Q: The target is a bacterial thioredoxin, with this sequence: MAKEFTDSEMDNLLAQESLIVIDFWAEWCGPCKKLSPVIDELAEEYDGVVDIRKCDVEENVEVASKFGVMAIPTIVLVKGGKEITRRTGTIKKDQLKSLIEENK

The starting design is a 64-residue minibinder: GDEDRRIARLYLRMEANGMSFEERKRILRENLLDPDDDFTEEEIERFLEGQLRLFRRIRARMAA

Predicted starting complex, target first:
């Protein structure tokens, strides 16, 4: 399963240079829950290569605010502590994998 | 980019035009849900209400 991206860990995680993928979700978000197993599959496939994490926007208001996440599901790609791209709305595994490959 | 934040700008336009709650929900449904997904109407309502709460909360924090 993908690890969490939390308010308390934000500064440490953003200090890394390599690609981080953040899946912003909430319990009330049906599409987020459908995407969740796709995120878990990719976290396993990219283990040790790309850091893929989930961020519950109800529990992690500082992270959501920092990235201006006003709608979910939203996938944010971060490299060198800076957002490089994002996708809001549903996304298929192949599309997300292509996005990761283009930016890793 | 600006294109990646299209939904936030769309929501701000809804507020500027004074759109009803039902109209805002319809627009969010069209932009955030795949029509092929089998969500119940209850799941869709929770999703849309959650989206509106999230938007207002984050906007308020960014404006402060």

Where do they meet?

A: The binder's third helix lies across a largely nonpolar target surface that includes Trp28, Pro31, Met70, Ala71 and Ile72. Its first helix reaches target Arg86 and Thr88, and an acidic loop meets target Lys34 and Lys92. All structures and outcomes here are computed, not measured.

Q: With the start as the reference, what comes of changing binder alanine 8 to tyrosine and phenylalanine 39 to tryptophan?

A: Predicted affinity holds about level. In the first helix, Tyr8 rests against target Met70, which alanine only grazed. In the loop, Trp39 covers target Gly30, Pro31 and Lys34, just as phenylalanine did. Neither edit is kept.

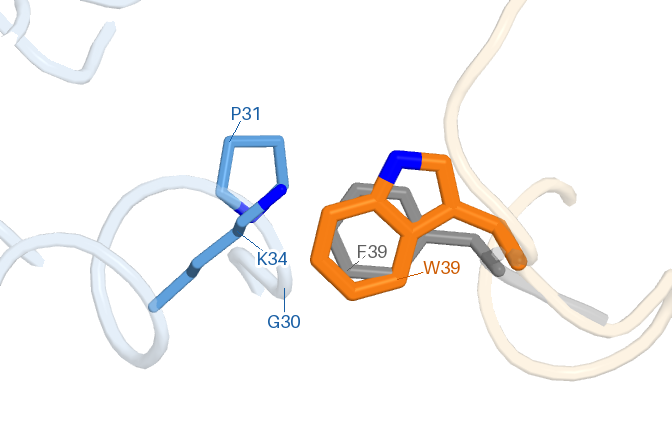
Phenylalanine 39 to tryptophan, with the old side chain gray, the new one orange, and target Gly30, Pro31 and Lys34 blue. Only one of the repeated predictions is pictured each time, with dashes for its possible hydrogen bonds; a bond that most other predictions lack is treated as absent in the text.

Q: What about phenylalanine 47 to tryptophan?

A: Predicted affinity rises, and this candidate becomes the reference. The third-helix ring still lies against target Cys29 and Pro31, but now also hydrogen-bonds to the target's Ile72 backbone. Tryptophan has a ring NH that phenylalanine lacks, which plausibly explains the gain. Farther off, binder Glu3 picks up contacts with target Arg86 and Thr88, including a hydrogen bond to the latter's backbone.

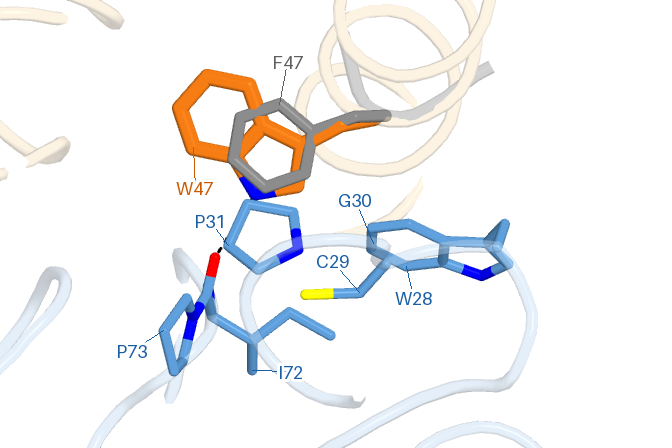
Phenylalanine 47 to tryptophan, beside target Cys29, Pro31 and Ile72.

Q: And aspartate 4 to glutamate, leucine 33 to histidine and tryptophan 47 to phenylalanine?

A: Predicted affinity falls. Glu4 keeps a salt bridge to target Arg86 and reaches the target's Met70 backbone. However, His33 leaves target Pro31, and Phe47 cannot hydrogen-bond to target Ile72. Undoing the tryptophan probably contributes, and the reference stands.

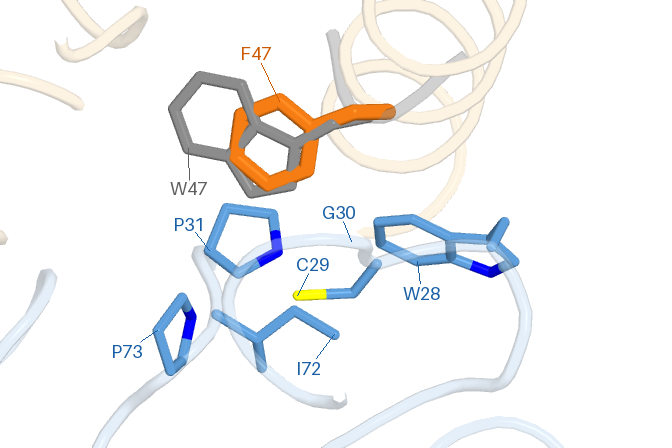
Tryptophan 47 to phenylalanine, near target Trp28, Pro31 and Ile72.

Q: How about arginine 46 to methionine, tryptophan 47 to leucine and glycine 50 to phenylalanine?

A: There is a large fall in predicted affinity. Met46 removes a positive charge near target Lys33, but Leu47 loses target Cys29, Pro31 and Ile72. Phe50 presses against target Trp28, Val57 and Ala64 where glycine hardly made contact, and the binder shifts. The added bulk may displace the third helix, though the edits cannot be separated.

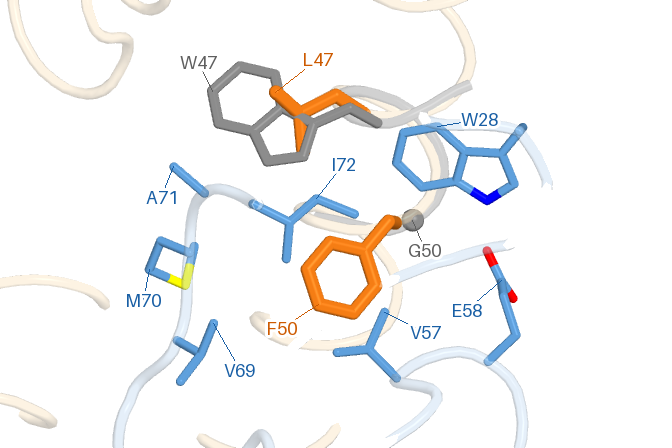
Tryptophan 47 to leucine and glycine 50 to phenylalanine, with the old binder overlaid on the new pose, near target Trp28, Val57 and Ile72.

Q: What does aspartate 4 to alanine do alongside tryptophan 47 to phenylalanine?

A: Predicted affinity falls with this pair. Ala4 still touches target Arg86 but has no charge for a salt bridge, and Phe47 again gives up the bond to target Ile72. Binder Tyr11 also loses its hydrogen bond to the target's Met70 backbone. The reversal at 47 could suffice, so this says little about alanine.

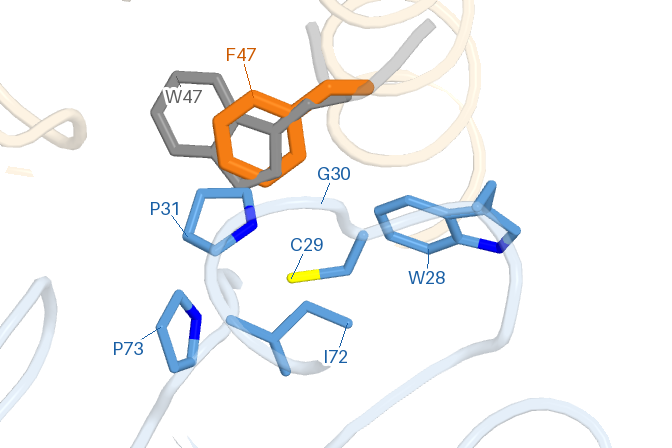
Tryptophan 47 to phenylalanine, with target Trp28, Cys29, Pro31 and Ile72.

Q: And glutamine 51 to asparagine?

A: Predicted affinity is essentially unchanged, so the reference keeps glutamine. The shorter amide, midway along the third helix, no longer nestles against target Ile72, yet still hydrogen-bonds to its backbone and touches target Trp28 and Ala71. Either length seems to serve.

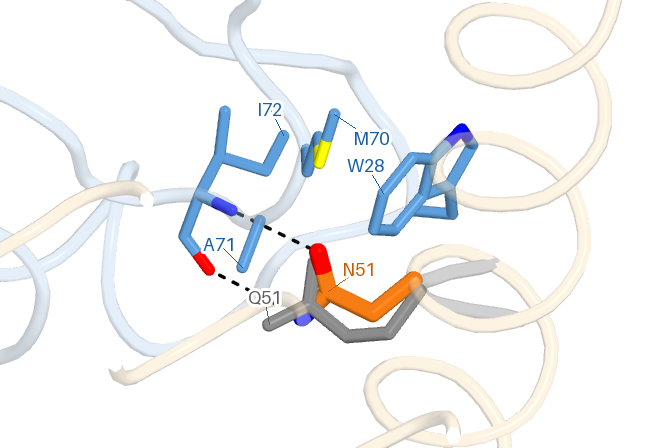
Glutamine 51 to asparagine, beside target Trp28, Ala71 and Ile72.

Q: What follows from aspartate 4 to glutamate, leucine 32 to glutamate and isoleucine 58 to phenylalanine?

A: This candidate's predicted affinity falls. Glu4 adds hydrogen bonds to the target backbone at Met70 and Ala71. In the second helix, Glu32 gives up leucine's contact with target Thr88 and Gly89, while Phe58 retains only target Gly68 and Met70. A charge may suit position 32 poorly, but no edit is isolated.

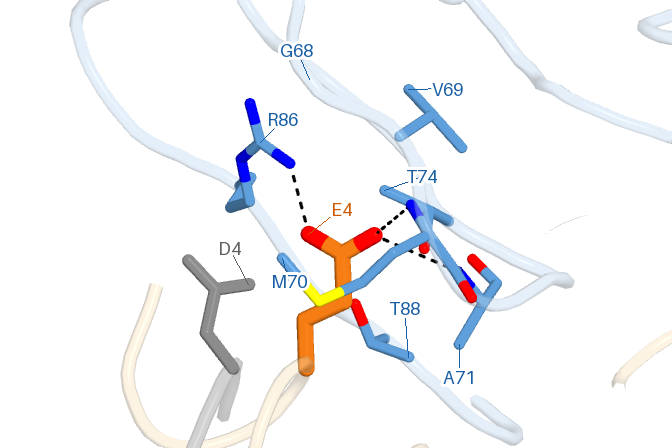
Aspartate 4 to glutamate, with the old binder overlaid on the new pose, near target Met70, Ala71 and Arg86.

Q: What about leucine 33 to asparagine with tryptophan 47 to leucine?

A: Predicted affinity falls. The polar Asn33 leaves target Pro31 and only brushes target Thr90. Leu47 reaches target Trp28, Cys29 and Pro31 but has no side-chain donor for the Ile72 backbone. Both the lost nonpolar cover and the lost bond may matter.

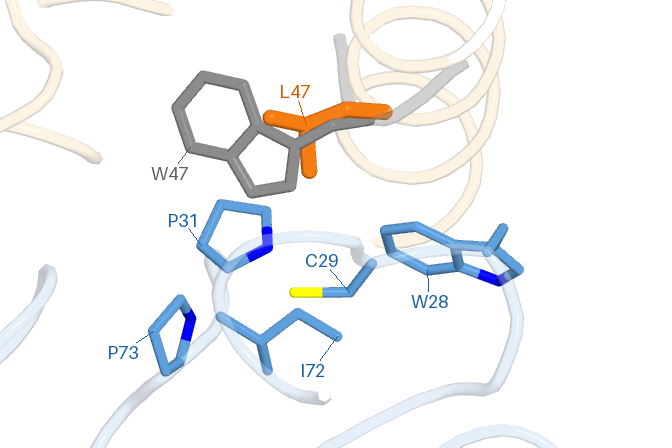
Tryptophan 47 to leucine, among target Trp28, Cys29, Pro31 and Ile72.

Q: And leucine 54 to lysine?

A: Predicted affinity falls sharply. Leu54 sits amid target Trp28, Val57, Met70, Ala71 and Ile72. Lysine forms a salt bridge with target Glu58 and bonds to the target's Val57 backbone, but abandons Met70, Ala71 and Ile72. Binder Arg57 meanwhile loses its own bridge to target Glu58. The edit apparently sacrifices central hydrophobic packing merely to exchange one ion pair for another.

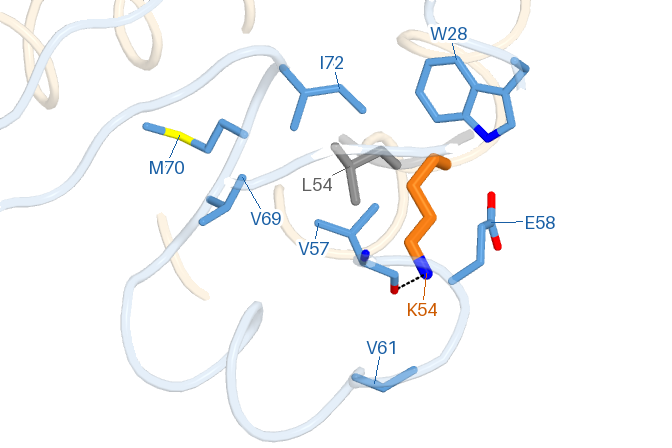
Leucine 54 to lysine, with target Trp28, Val57, Glu58 and Met70.

Q: How does arginine 61 to methionine fare?

A: Predicted affinity barely moves, and arginine stays. Near the end of the third helix, both side chains lie against target Val61 and Ser65, suggesting that this contact does not need a charge.

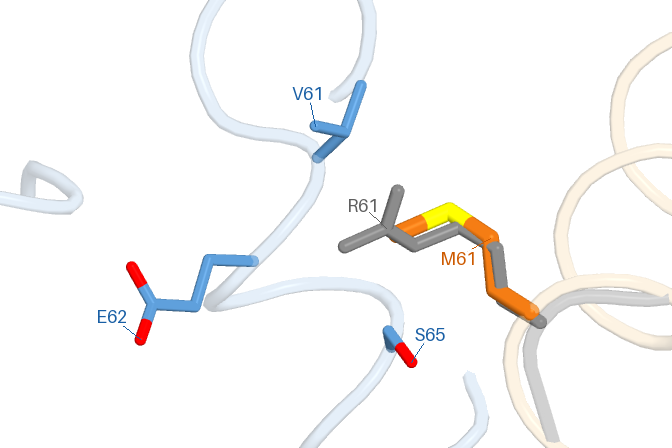
Arginine 61 to methionine, beside target Val61, Glu62 and Ser65.

Q: What of glutamate 3 to proline with phenylalanine 55 to asparagine?

A: Predicted affinity stays about the same, and neither edit is adopted. Pro3 keeps target Arg86 but loses Thr88 and its backbone bond, while Asn55 scarcely reaches target Met70. Those contacts seem dispensable, unless the edits offset each other.

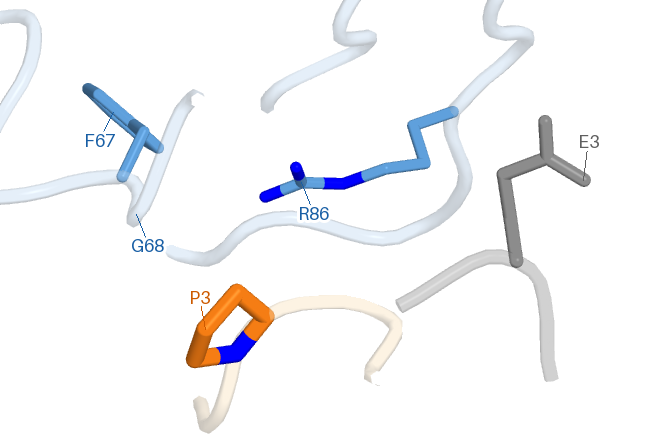
Glutamate 3 to proline, with the old binder overlaid on the new pose, near target Phe67, Gly68 and Arg86.

Q: And aspartate 4 to asparagine, aspartate 37 to serine and glycine 50 to histidine?

A: Together they bring a fall in predicted affinity. Asn4 trades the salt bridge with target Arg86 for hydrogen bonds to that residue and the target's Gly68 backbone. Ser37 loses the loop's bridge to target Lys34, and His50 leans on target Trp28. Binder Tyr11 also comes away from target Met70. Lost charge pairing, added bulk or the tyrosine's departure could each be responsible.

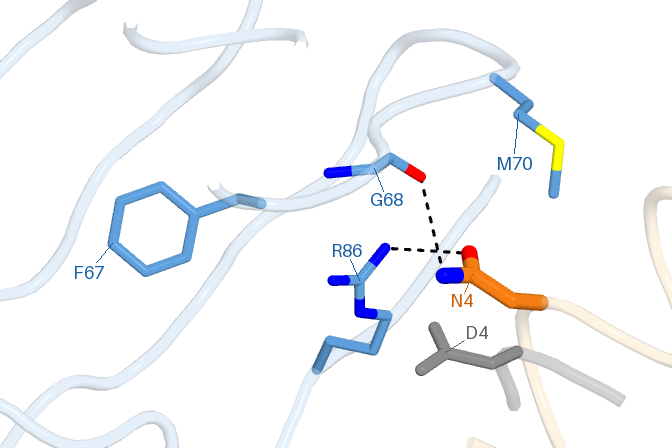
Aspartate 4 to asparagine, near target Gly68, Met70 and Arg86.

Q: What happens with glutamate 3 to aspartate and tyrosine 11 to arginine?

A: Predicted affinity falls. Asp3 preserves the hydrogen bond to the target's Thr88 backbone and touches target Arg86 and Arg87. Arg11 stays against target Met70 but lacks tyrosine's bond to its backbone, which makes it the likelier cause, though an unproven one.

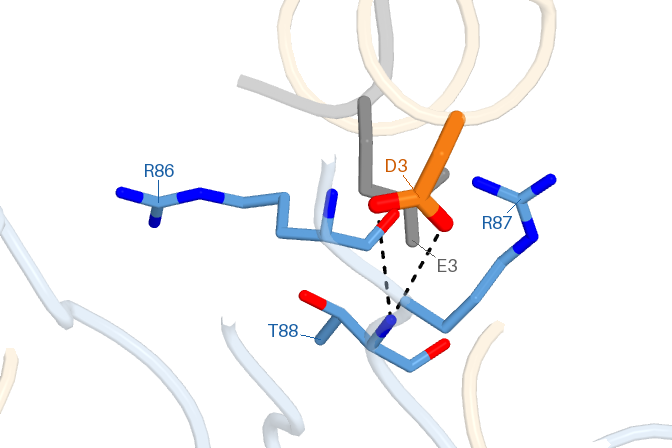
Glutamate 3 to aspartate, beside target Arg86, Arg87 and Thr88.

Q: How about isoleucine 58 to leucine?

A: There is no clear change in predicted affinity, so isoleucine remains. Leu58 keeps target Gly68 and Met70 while losing Ala64, Ser65 and Val69. Binder Met62 loses its target contacts too, and binder Ala8 meets target Met70. This end of the third helix appears to tolerate some repacking.

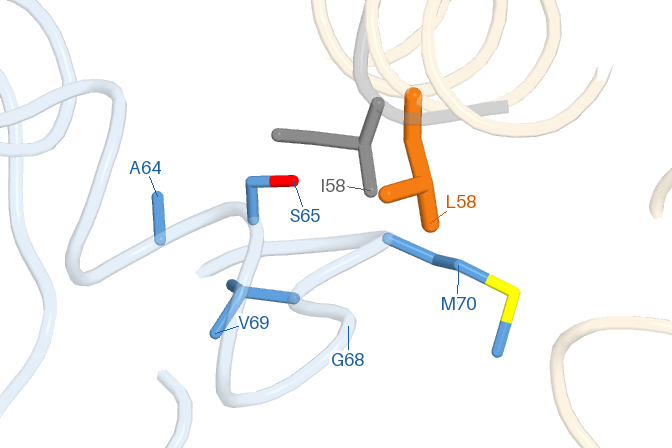
Isoleucine 58 to leucine, with target Ala64, Ser65, Gly68 and Met70.

Q: And leucine 54 to methionine with isoleucine 58 to valine?

A: Here predicted affinity falls. Met54 touches the same target residues as leucine, whereas the smaller Val58 reaches only target Gly68. Losing target Met70 there may matter, or flexible methionine may fit position 54 less well. The contacts do not settle which.

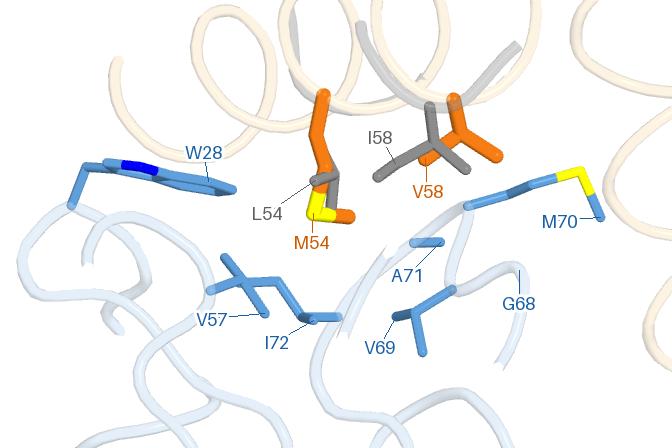
Leucine 54 to methionine and isoleucine 58 to valine, against target Trp28, Val57, Gly68 and Met70.

Q: What comes of aspartate 4 to alanine with alanine 8 to leucine?

A: Predicted affinity rises, and both edits enter the reference. Leu8 settles against target Met70, where alanine had no lasting contact, while Ala4 touches target Arg86 without the salt bridge. Nonpolar cover for the methionine is a plausible benefit. Still, tyrosine at position 8 also reached it in a candidate that gained nothing, and leucine is not tested alone.

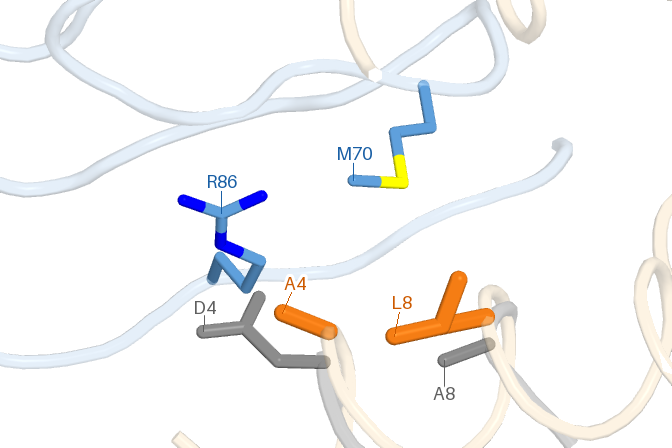
Aspartate 4 to alanine and alanine 8 to leucine, beside target Met70 and Arg86.

Q: What about tyrosine 11 to arginine, leucine 32 to lysine and phenylalanine 39 to tyrosine?

A: Predicted affinity falls a long way. Arg11 loses target Met70 altogether. Lys32 keeps the main-chain hydrogen bond with target Thr90 but no longer lies against target Thr88 and Gly89, and binder Glu3 disengages as well. Tyr39 matches phenylalanine's contacts, so suspicion rests mainly on the newly charged positions.

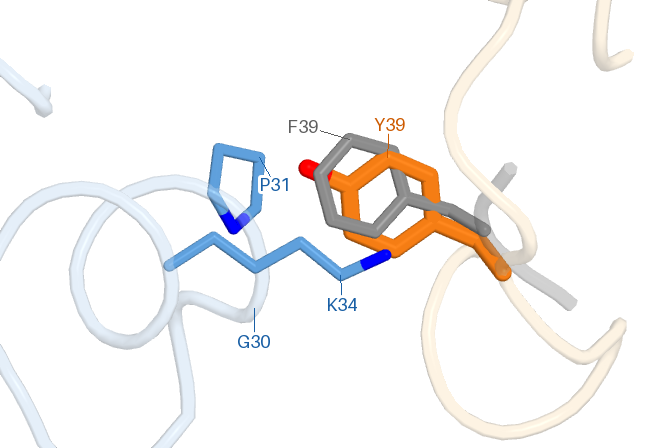
Phenylalanine 39 to tyrosine, near target Gly30, Pro31 and Lys34.

Q: And glycine 1 to asparagine, isoleucine 27 to valine and glutamine 51 to asparagine?

A: Predicted affinity rises, making this candidate the reference. Asn1 hydrogen-bonds to target Glu83 and touches target Arg86, where glycine made no stable contact. Position 27, in the second helix, stays off the interface, and Asn51 keeps the bond to the target's Ile72 backbone. Binder Tyr11 additionally reaches target Ala71. Since Asn51 alone was neutral earlier, Asn1 is a plausible contributor, though an indirect effect of Val27 remains possible.

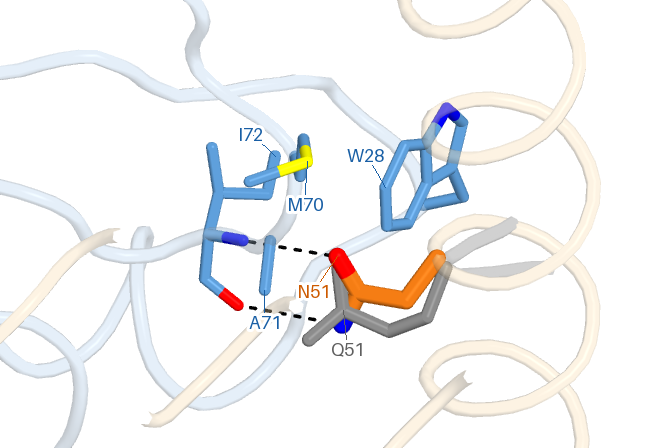
Glutamine 51 to asparagine, with target Trp28, Met70, Ala71 and Ile72.

Q: Which design is best overall?

A: That candidate, whose predicted affinity is far above the start's. It carries Asn1, Ala4, Leu8, Val27, Trp47 and Asn51, and reads: NDEARRILRLYLRMEANGMSFEERKRVLRENLLDPDDDFTEEEIERWLEGNLRLFRRIRARMAA

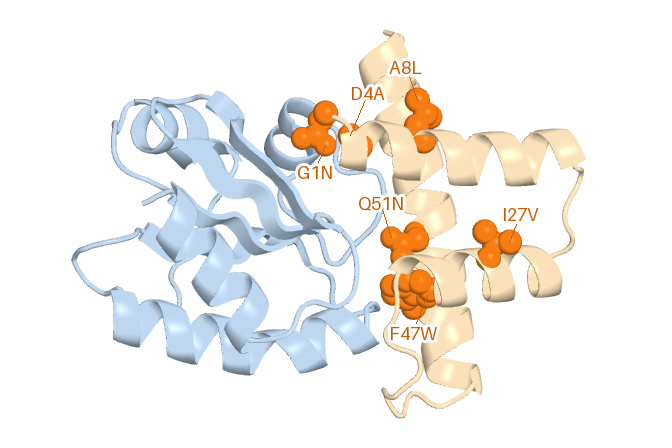
The whole final complex, with the target pale blue, the binder pale orange and side chains that differ from the start as orange spheres.

Q: So what does this target want from a binder?

A: The predictions favor a nonpolar helical face with hydrogen bonds to the target's exposed backbone. The clearest evidence is for binder Leu54, in the patch around target Trp28 and Met70, and binder Trp47, which covers target Pro31 while bonding to the Ile72 backbone. Either amide at binder position 51 bonds to that backbone too, and isoleucine or leucine serves at 58.

Combined edits suggest, less firmly, binder Leu8 and Tyr11 around target Met70, binder Leu32 against target Thr88, binder Leu33 against target Pro31, and binder Asn1 near target Glu83, with an acidic loop facing target Lys34 and Lys92. Binder positions 3, 55 and 61 look more forgiving.

The predictions disfavor lysine at binder position 54, even with a new salt bridge, and replacing Trp47 with phenylalanine or leucine. More tentatively, they argue against charges at 11 and 32, bulky rings at 50, and valine or phenylalanine at 58.